Swaps in an antibody Fv designed against a ComEA family protein

The target was a ComEA family DNA-binding protein from Actinomycetes, possibly a single domain of it.

Target sequence (residues written without a prefix): RARPARPTTGPAAGAGGGAGGSRPGTVNINTANAAALDQLPGVGPVTAEKIIAWRTQHGKFTRVDQLREVDGIGAKSYERMKDSVTVG

Starting Fv (heavy chain H: and light chain L:, each numbered sequentially): VH: EVQLVESGGVVVQPGGSLRLSCAASGFTLSDYTTSWVRQAPGKGLEWVSLIYPGGGITYYADSVKGRFTISRDNSKNSLYLQMSSLRAEDTALYYCASRRLYRERGSYYEKEVWGKGTTVTVSS VL: DIQMTQSPSSLSASVGDRVTITCQASQVIVDTLNWYQQKPGKAPKLLIYDADILQTGVPSRFSGSGSGTDFTFTISSLQPEDIATYYCQQLNDFPYTFGPGTKVDIK

In silico complex, binder last:
Amino acid sequence: RARPARPTTGPAAGAGGGAGGSRPGTVNINTANAAALDQLPGVGPVTAEKIIAWRTQHGKFTRVDQLREVDGIGAKSYERMKDSVTVG
Amino acid sequence: EVQLVESGGVVVQPGGSLRLSCAASGFTLSDYTTSWVRQAPGKGLEWVSLIYPGGGITYYADSVKGRFTISRDNSKNSLYLQMSSLRAEDTALYYCASRRLYRERGSYYEKEVWGKGTTVTVSS
Amino acid sequence: DIQMTQSPSSLSASVGDRVTITCQASQVIVDTLNWYQQKPGKAPKLLIYDADILQTGVPSRFSGSGSGTDFTFTISSLQPEDIATYYCQQLNDFPYTFGPGTKVDIK
Repeated sequence: RARPARPTTGPAAGAGGGAGGSRPGTVNINTANAAALDQLPGVGPVTAEKIIAWRTQHGKFTRVDQLREVDGIGAKSYERMKDSVTVG
Repeated sequence: EVQLVESGGVVVQPGGSLRLSCAASGFTLSDYTTSWVRQAPGKGLEWVSLIYPGGGITYYADSVKGRFTISRDNSKNSLYLQMSSLRAEDTALYYCASRRLYRERGSYYEKEVWGKGTTVTVSS
Repeated sequence: DIQMTQSPSSLSASVGDRVTITCQASQVIVDTLNWYQQKPGKAPKLLIYDADILQTGVPSRFSGSGSGTDFTFTISSLQPEDIATYYCQQLNDFPYTFGPGTKVDIK
């Protein structure tokens, strides 16, 4: 299945800043459904399923860098999304 | 000693069934993503199937969907591939391979373990 | 399915030569691409993961680069023990397809 290039959202998209990981505009990787995860940079339907599979097996993510442990999320993919996510 | 050992490969008739086993020692298989990968004589590598840690999530190559079932028995630290409706093109050396990304001193490292394979021959 | 191609299908080079193998994906993958070495009668050995990260214990003469659809694997100075078939594999989308392999020989 072809995976089209994903357009970036506006300048405020994925901007987590300041005091922590629970800022507006971030995706909670422990509670988000597949559609919400699919909106992350570099995440399509297959990778969204892998994120859900990981948290199902491990209970929950306790750090955002655990996304690196998800099959299909490499170092560069993680760097692109790390400021758009939170564990809650 | 970290090891994967495949077994169960034999000569089988077209249309037949066969179960392959892959036993892990030295590590807990359920912490790893484990795949079956096959290689036909003189050919390249072909990914066949995968099971995630915990065993509830599985994936298959299109060429084997509906005919092969991957499963894991954690009490035996073993992985299985149940094959049915076997065809000549399923003739291959079947490897199991486990992989996990782990963290040590703040850095991530890949761990990957392969067995030596077990040969399936589908022949009339 | 993401189809993977490799070029060349085979090559012969002298000890000390720089060897370059390319791998192309039919769809964009970011960096979830592995390179494997397989010697006759042996299981594949992971050399490079995530396009450019060297596996622990693999000699530094091996390297990888690329993103998107075009990936390159390089042996900076070919050694006799590097005679093998090399495969790329994408881990972006199921099925996790391998390339067809590149056979490397010493002339």

Every structure and every change in binding described here was predicted, and none was measured.

1. The first mutant was L:V28Y + L:L91W. L:V28 had no steady partner, while the backbone of L:L91 hydrogen-bonded to K50. Predicted affinity fell relative to the starting design. The mutant could not be placed reliably, so crowding by the bulky tryptophan was only a guess.

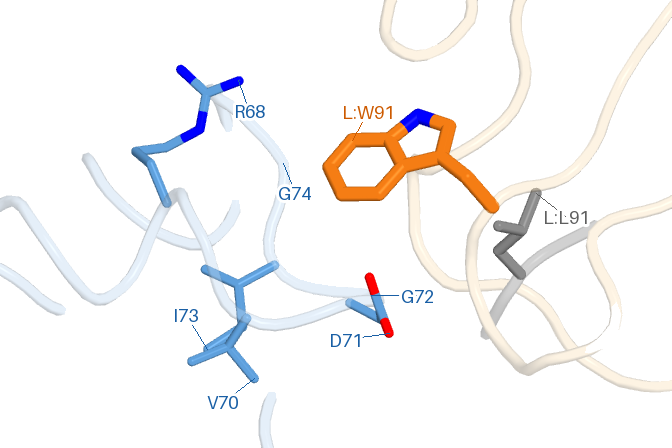
L:L91W is shown near target D71, G72 and I73, with the old side chain gray, the new one orange and target residues blue. Each close-up shows one of several predicted models, with close polar atoms joined by dashes; some don't hold up in repeat predictions, and the text doesn't count them.

2. Next came L:D31E + L:N92Y. L:D31 lay against K76 and hydrogen-bonded to its backbone and to S77; the L:N92 backbone bonded to K50. The calculation disfavored the pair and left its geometry uncertain. A longer acid may have overshot the aspartate's partners, though the tyrosine could equally have been responsible.

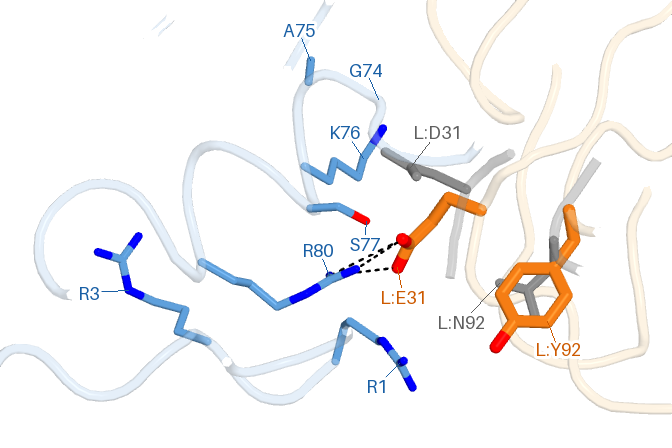
L:D31E + L:N92Y is shown with target G74, A75, K76 and S77.

3. In H:Y52R + H:P53Y + L:D52V, the old tyrosine rested on K50, A53 and D71, the proline grazed Q57, and the aspartate formed a salt bridge with K76. These swaps were predicted to destabilize the complex greatly. No dependable structure emerged, but removing an ion pair while adding positive charge near K50 was plausibly costly.

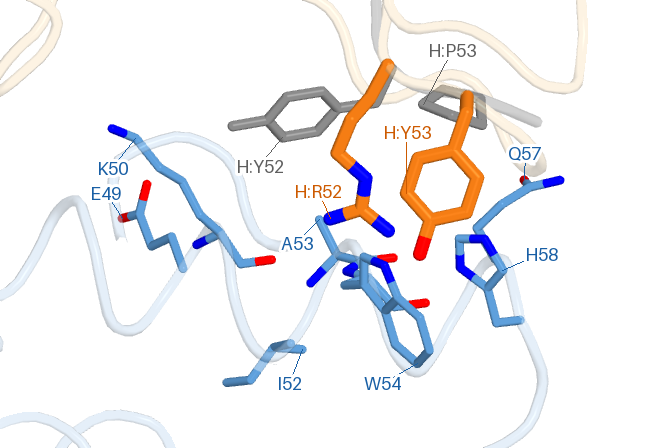
H:Y52R + H:P53Y is overlaid on the earlier design's pose, beside target K50, A53 and Q57.

4. H:G54N + L:V28L + L:Y96G replaced a glycine whose backbone bonded to Q57, a valine without steady contacts, and a tyrosine that touched and hydrogen-bonded to K50 and D71. Predicted affinity dropped. The new contacts were unclear; removing one glycine and introducing another might have altered the shapes of both loops.

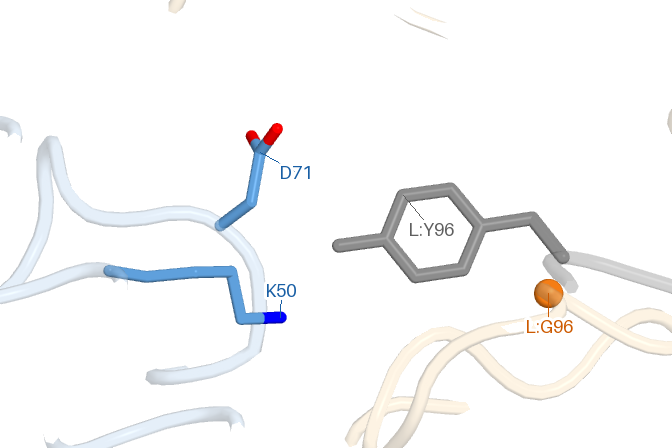
L:Y96G is shown with target K50 and D71.

5. H:T33Y + H:Y52D + H:Y108W changed all three heavy-chain binding loops. H:T33 had no steady contact, H:Y52 rested on K50, A53 and D71, and H:Y108 covered D65, R68 and E69 while bonding to the D65 backbone. The calculation favored this mutant, which became the running best. H:Y33 now pressed against D71 and hydrogen-bonded to its backbone, H:D52 merely brushed A53, and H:W108 kept the packing without the hydrogen bond. The new hold on D71 and the broader ring may have outweighed the losses, but no swap was tested alone.

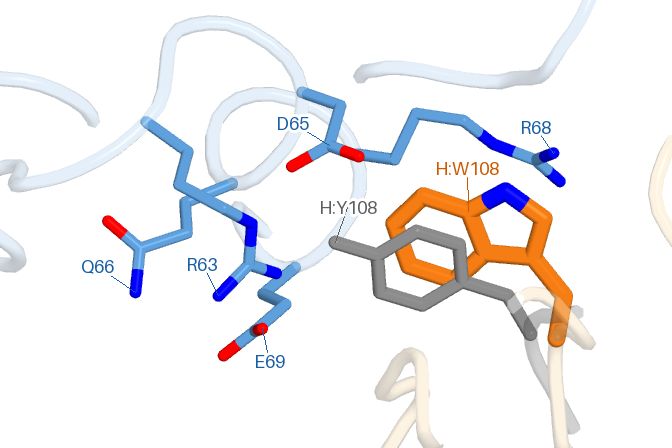
H:Y108W is shown with target D65, R68 and E69.

6. H:R103S + H:W108N altered the arginine paired with D65 and the tryptophan lying across D65, R68 and E69. Predicted affinity fell sharply, and the docking was uncertain. Two small polar side chains probably could not replace a salt bridge and a wide aromatic face.

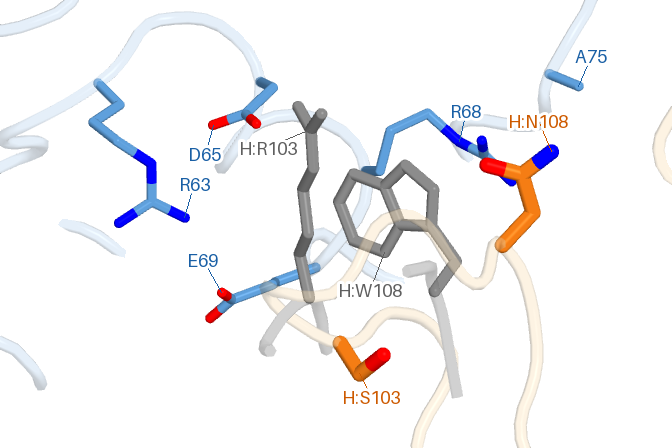
H:R103S + H:W108N is shown with target R63, D65, R68 and E69.

7. L:V30L lengthened a valine that skimmed K76, S77 and R80. Predicted affinity was essentially unchanged, and the swap was not kept. Leucine settled against S77, a contact that apparently added little.

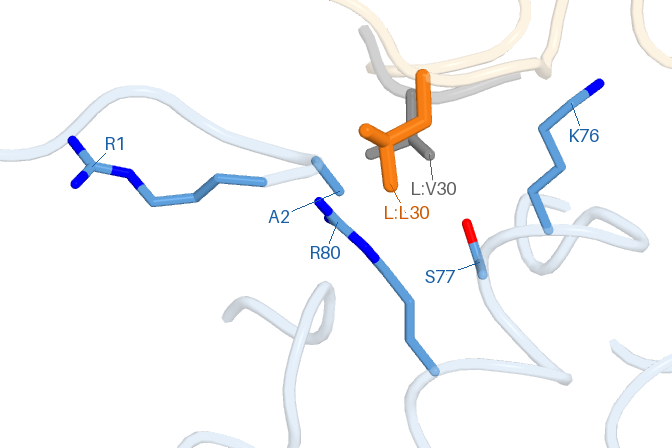
L:V30L is shown with target K76, S77 and R80.

8. L:T32D replaced a threonine that sat against G72. This single swap was strongly disfavored by the calculation. There was no trustworthy structure to inspect, but a carboxylate pressed against the target's backbone would probably lose water without gaining a positive partner.

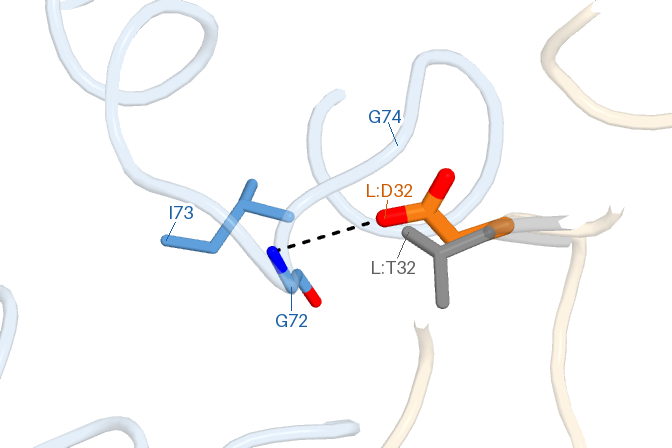
L:T32D is shown with target G72, I73 and G74.

9. H:I57L exchanged an isoleucine touching E49 and A53 for its isomer. The swap was predicted to stabilize the complex and joined the running best. Leucine kept both contacts and also reached K50. Moving the branch point outward likely fitted this helix face better, where the carbon stems of charged residues offer nonpolar surface.

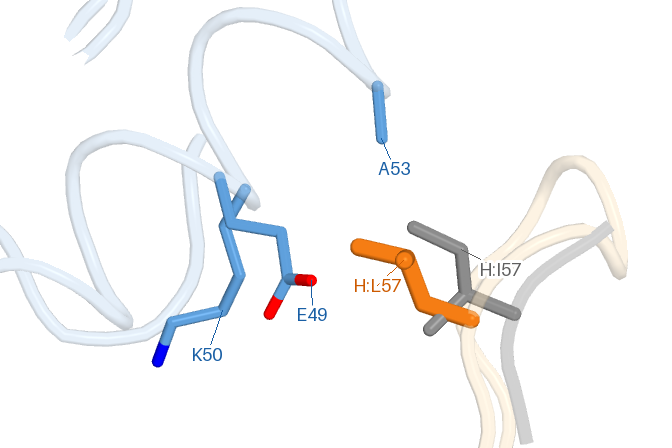
H:I57L is shown with target E49, K50 and A53.

10. H:Y33D changed the tyrosine that leaned on D71 and bonded to its backbone. Predicted affinity declined. The aspartate still touched D71, but lost the hydrogen bond and brought two negative charges together. Those costs probably outweighed new contacts elsewhere, of H:Y59 with K50 and L:V30 with R80.

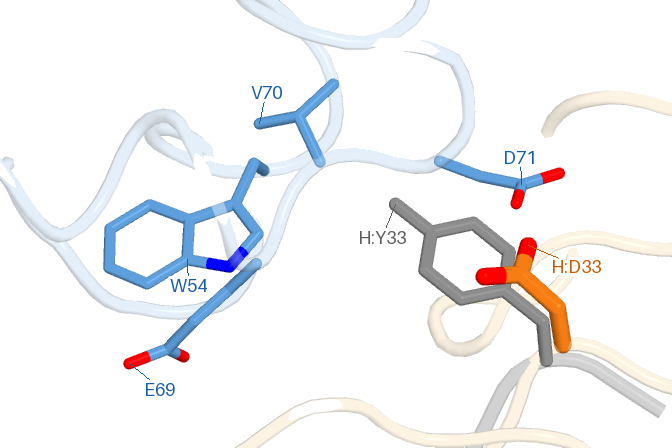
H:Y33D is shown with target E69, V70 and D71.

11. H:R99H + H:W108Y + L:I53P involved the arginine salt-bridged to D71, the tryptophan over D65, R68 and E69, and an isoleucine just reaching R68 and A75. A large destabilization was predicted, with no reliable placement. Tyrosine had served at H:108 in the starting design, so suspicion fell more on the shorter, mostly neutral histidine or on proline's backbone constraint.

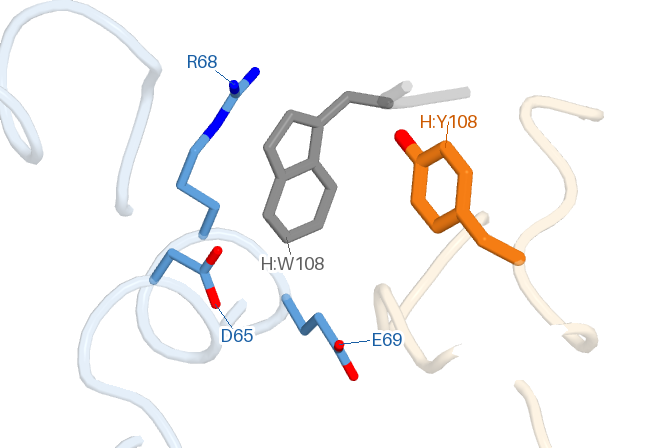
H:W108Y is overlaid on the earlier design's pose, beside target D65, R68 and E69.

12. In H:Y33H + L:D50T, the original tyrosine held D71, while the aspartate touched G74 and hydrogen-bonded to the A75 backbone. The calculation disfavored the pair heavily. Its contacts could not be assigned, though it may have weakened the grip at both ends of the stretch from D71 to A75.

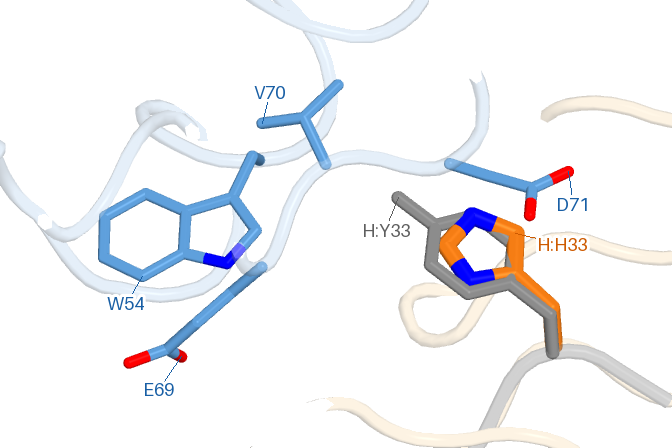
H:Y33H is overlaid on the earlier design's pose, beside target V70 and D71.

13. L:V30I + L:F94M replaced a valine lightly touching S77 and R80 and a phenylalanine resting on V46 and K50. Predicted affinity rose, and both swaps were carried forward. L:I30 packed against R80, whereas L:M94 only grazed V46 and K50. Elsewhere, H:Y59 met K50 and L:D50 gained a salt bridge with R68. The benefit may have come from a small resettling of the interface and could not be credited to either swap.

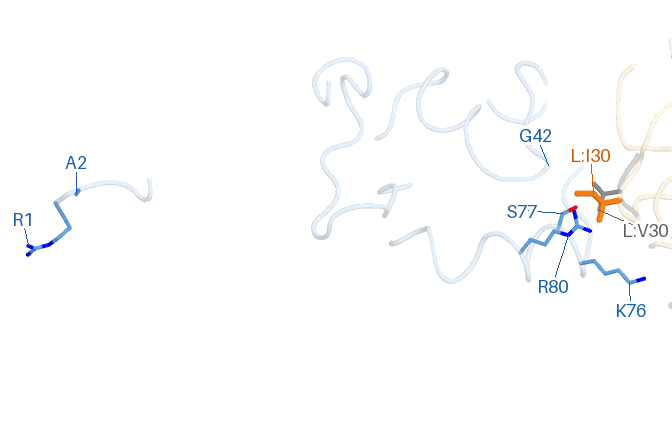
L:V30I is shown with target K76, S77 and R80.

14. H:Y59L + L:Y96L replaced two tyrosines. H:Y59 touched V46 and K50 and hydrogen-bonded to E49; L:Y96 touched D71 and bonded to both it and K50. The calculation showed no real preference, so the running best stood. H:L59 retained only V46, and L:L96 scarcely reached K50. Gains elsewhere perhaps compensated: L:D31 bonded to S77, L:T32 met I73, and the L:N92 backbone bonded to T47.

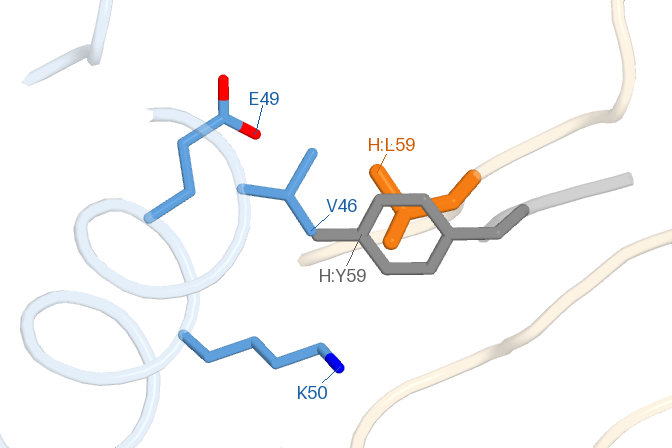
H:Y59L is shown with target V46, E49 and K50.

15. H:Y33Q + L:D31L changed residues that lay against D71 and K76, respectively, each bonding to its partner's backbone. Predicted affinity fell steeply, leaving no credible arrangement. Glutamine lacks the aromatic ring and leucine's side chain cannot hydrogen-bond, so either loss could have mattered.

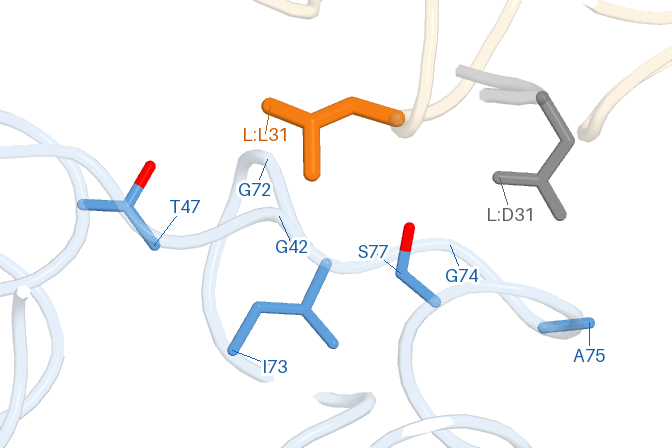
L:D31L is overlaid on the earlier design's pose, beside target G74, A75 and S77.

16. H:S30T + L:Y96L changed a serine whose backbone bonded to Q57 and the tyrosine bonded to K50 and D71. The pair was predicted to stabilize the complex and became the running best. H:T30 kept the Q57 bond, while L:L96 only brushed D71. These contacts did not explain the gain, though they suggested that the tyrosine's hydrogen bonds were dispensable.

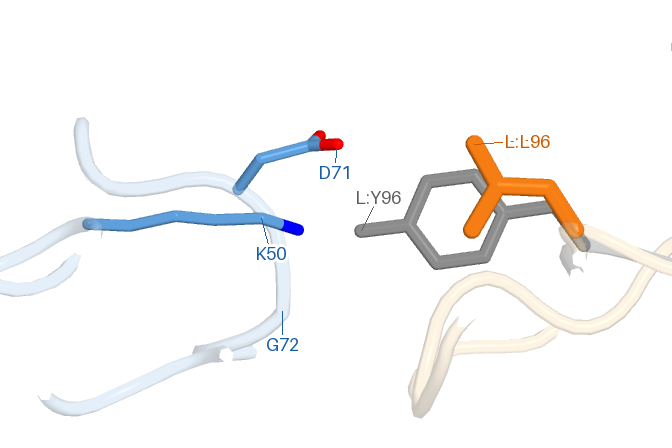
L:Y96L is shown with target K50, D71 and G72.

That mutant was the best overall, with a confidently modelled interface and a predicted affinity far above the start. It carried H:S30T + H:T33Y + H:Y52D + H:I57L + H:Y108W + L:V30I + L:F94M + L:Y96L.

Final sequence: VH: EVQLVESGGVVVQPGGSLRLSCAASGFTLTDYYTSWVRQAPGKGLEWVSLIDPGGGLTYYADSVKGRFTISRDNSKNSLYLQMSSLRAEDTALYYCASRRLYRERGSWYEKEVWGKGTTVTVSS VL: DIQMTQSPSSLSASVGDRVTITCQASQVIIDTLNWYQQKPGKAPKLLIYDADILQTGVPSRFSGSGSGTDFTFTISSLQPEDIATYYCQQLNDMPLTFGPGTKVDIK

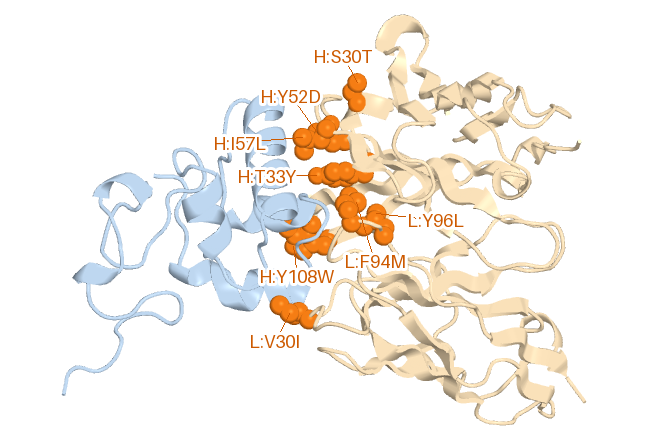
The whole final complex is shown with the target pale blue, the binder pale orange and side chains that differ from the start as orange spheres.

The predictions favored a binder that held the target's loop from V70 to G74 with both chains. The heavy chain met D71 with a positive charge, H:R99, and a hydrogen-bonding aromatic ring, H:Y33. The light chain set small, neutral L:T32 against G72 and I73, while aspartates L:D31, L:D50 and L:D52 engaged the backbone of A75 and K76 and the charges of R68 and K76. On the flanks, the favored design placed a broad aromatic, H:W108, over D65, R68 and E69, paired H:R103 with D65, and fitted branched nonpolar side chains against the helices: H:L57 at E49, K50 and A53, and L:I30 at R80. Aromatic rings at L:94 and L:96 appeared unnecessary.

The clearest things to avoid, each disfavored as a single swap, were acids at L:32 and H:33. Mutants that removed the arginines, the light-chain aspartates or the ring at H:108 were also disfavored, but those swaps always came with others, so their individual importance remained an inference.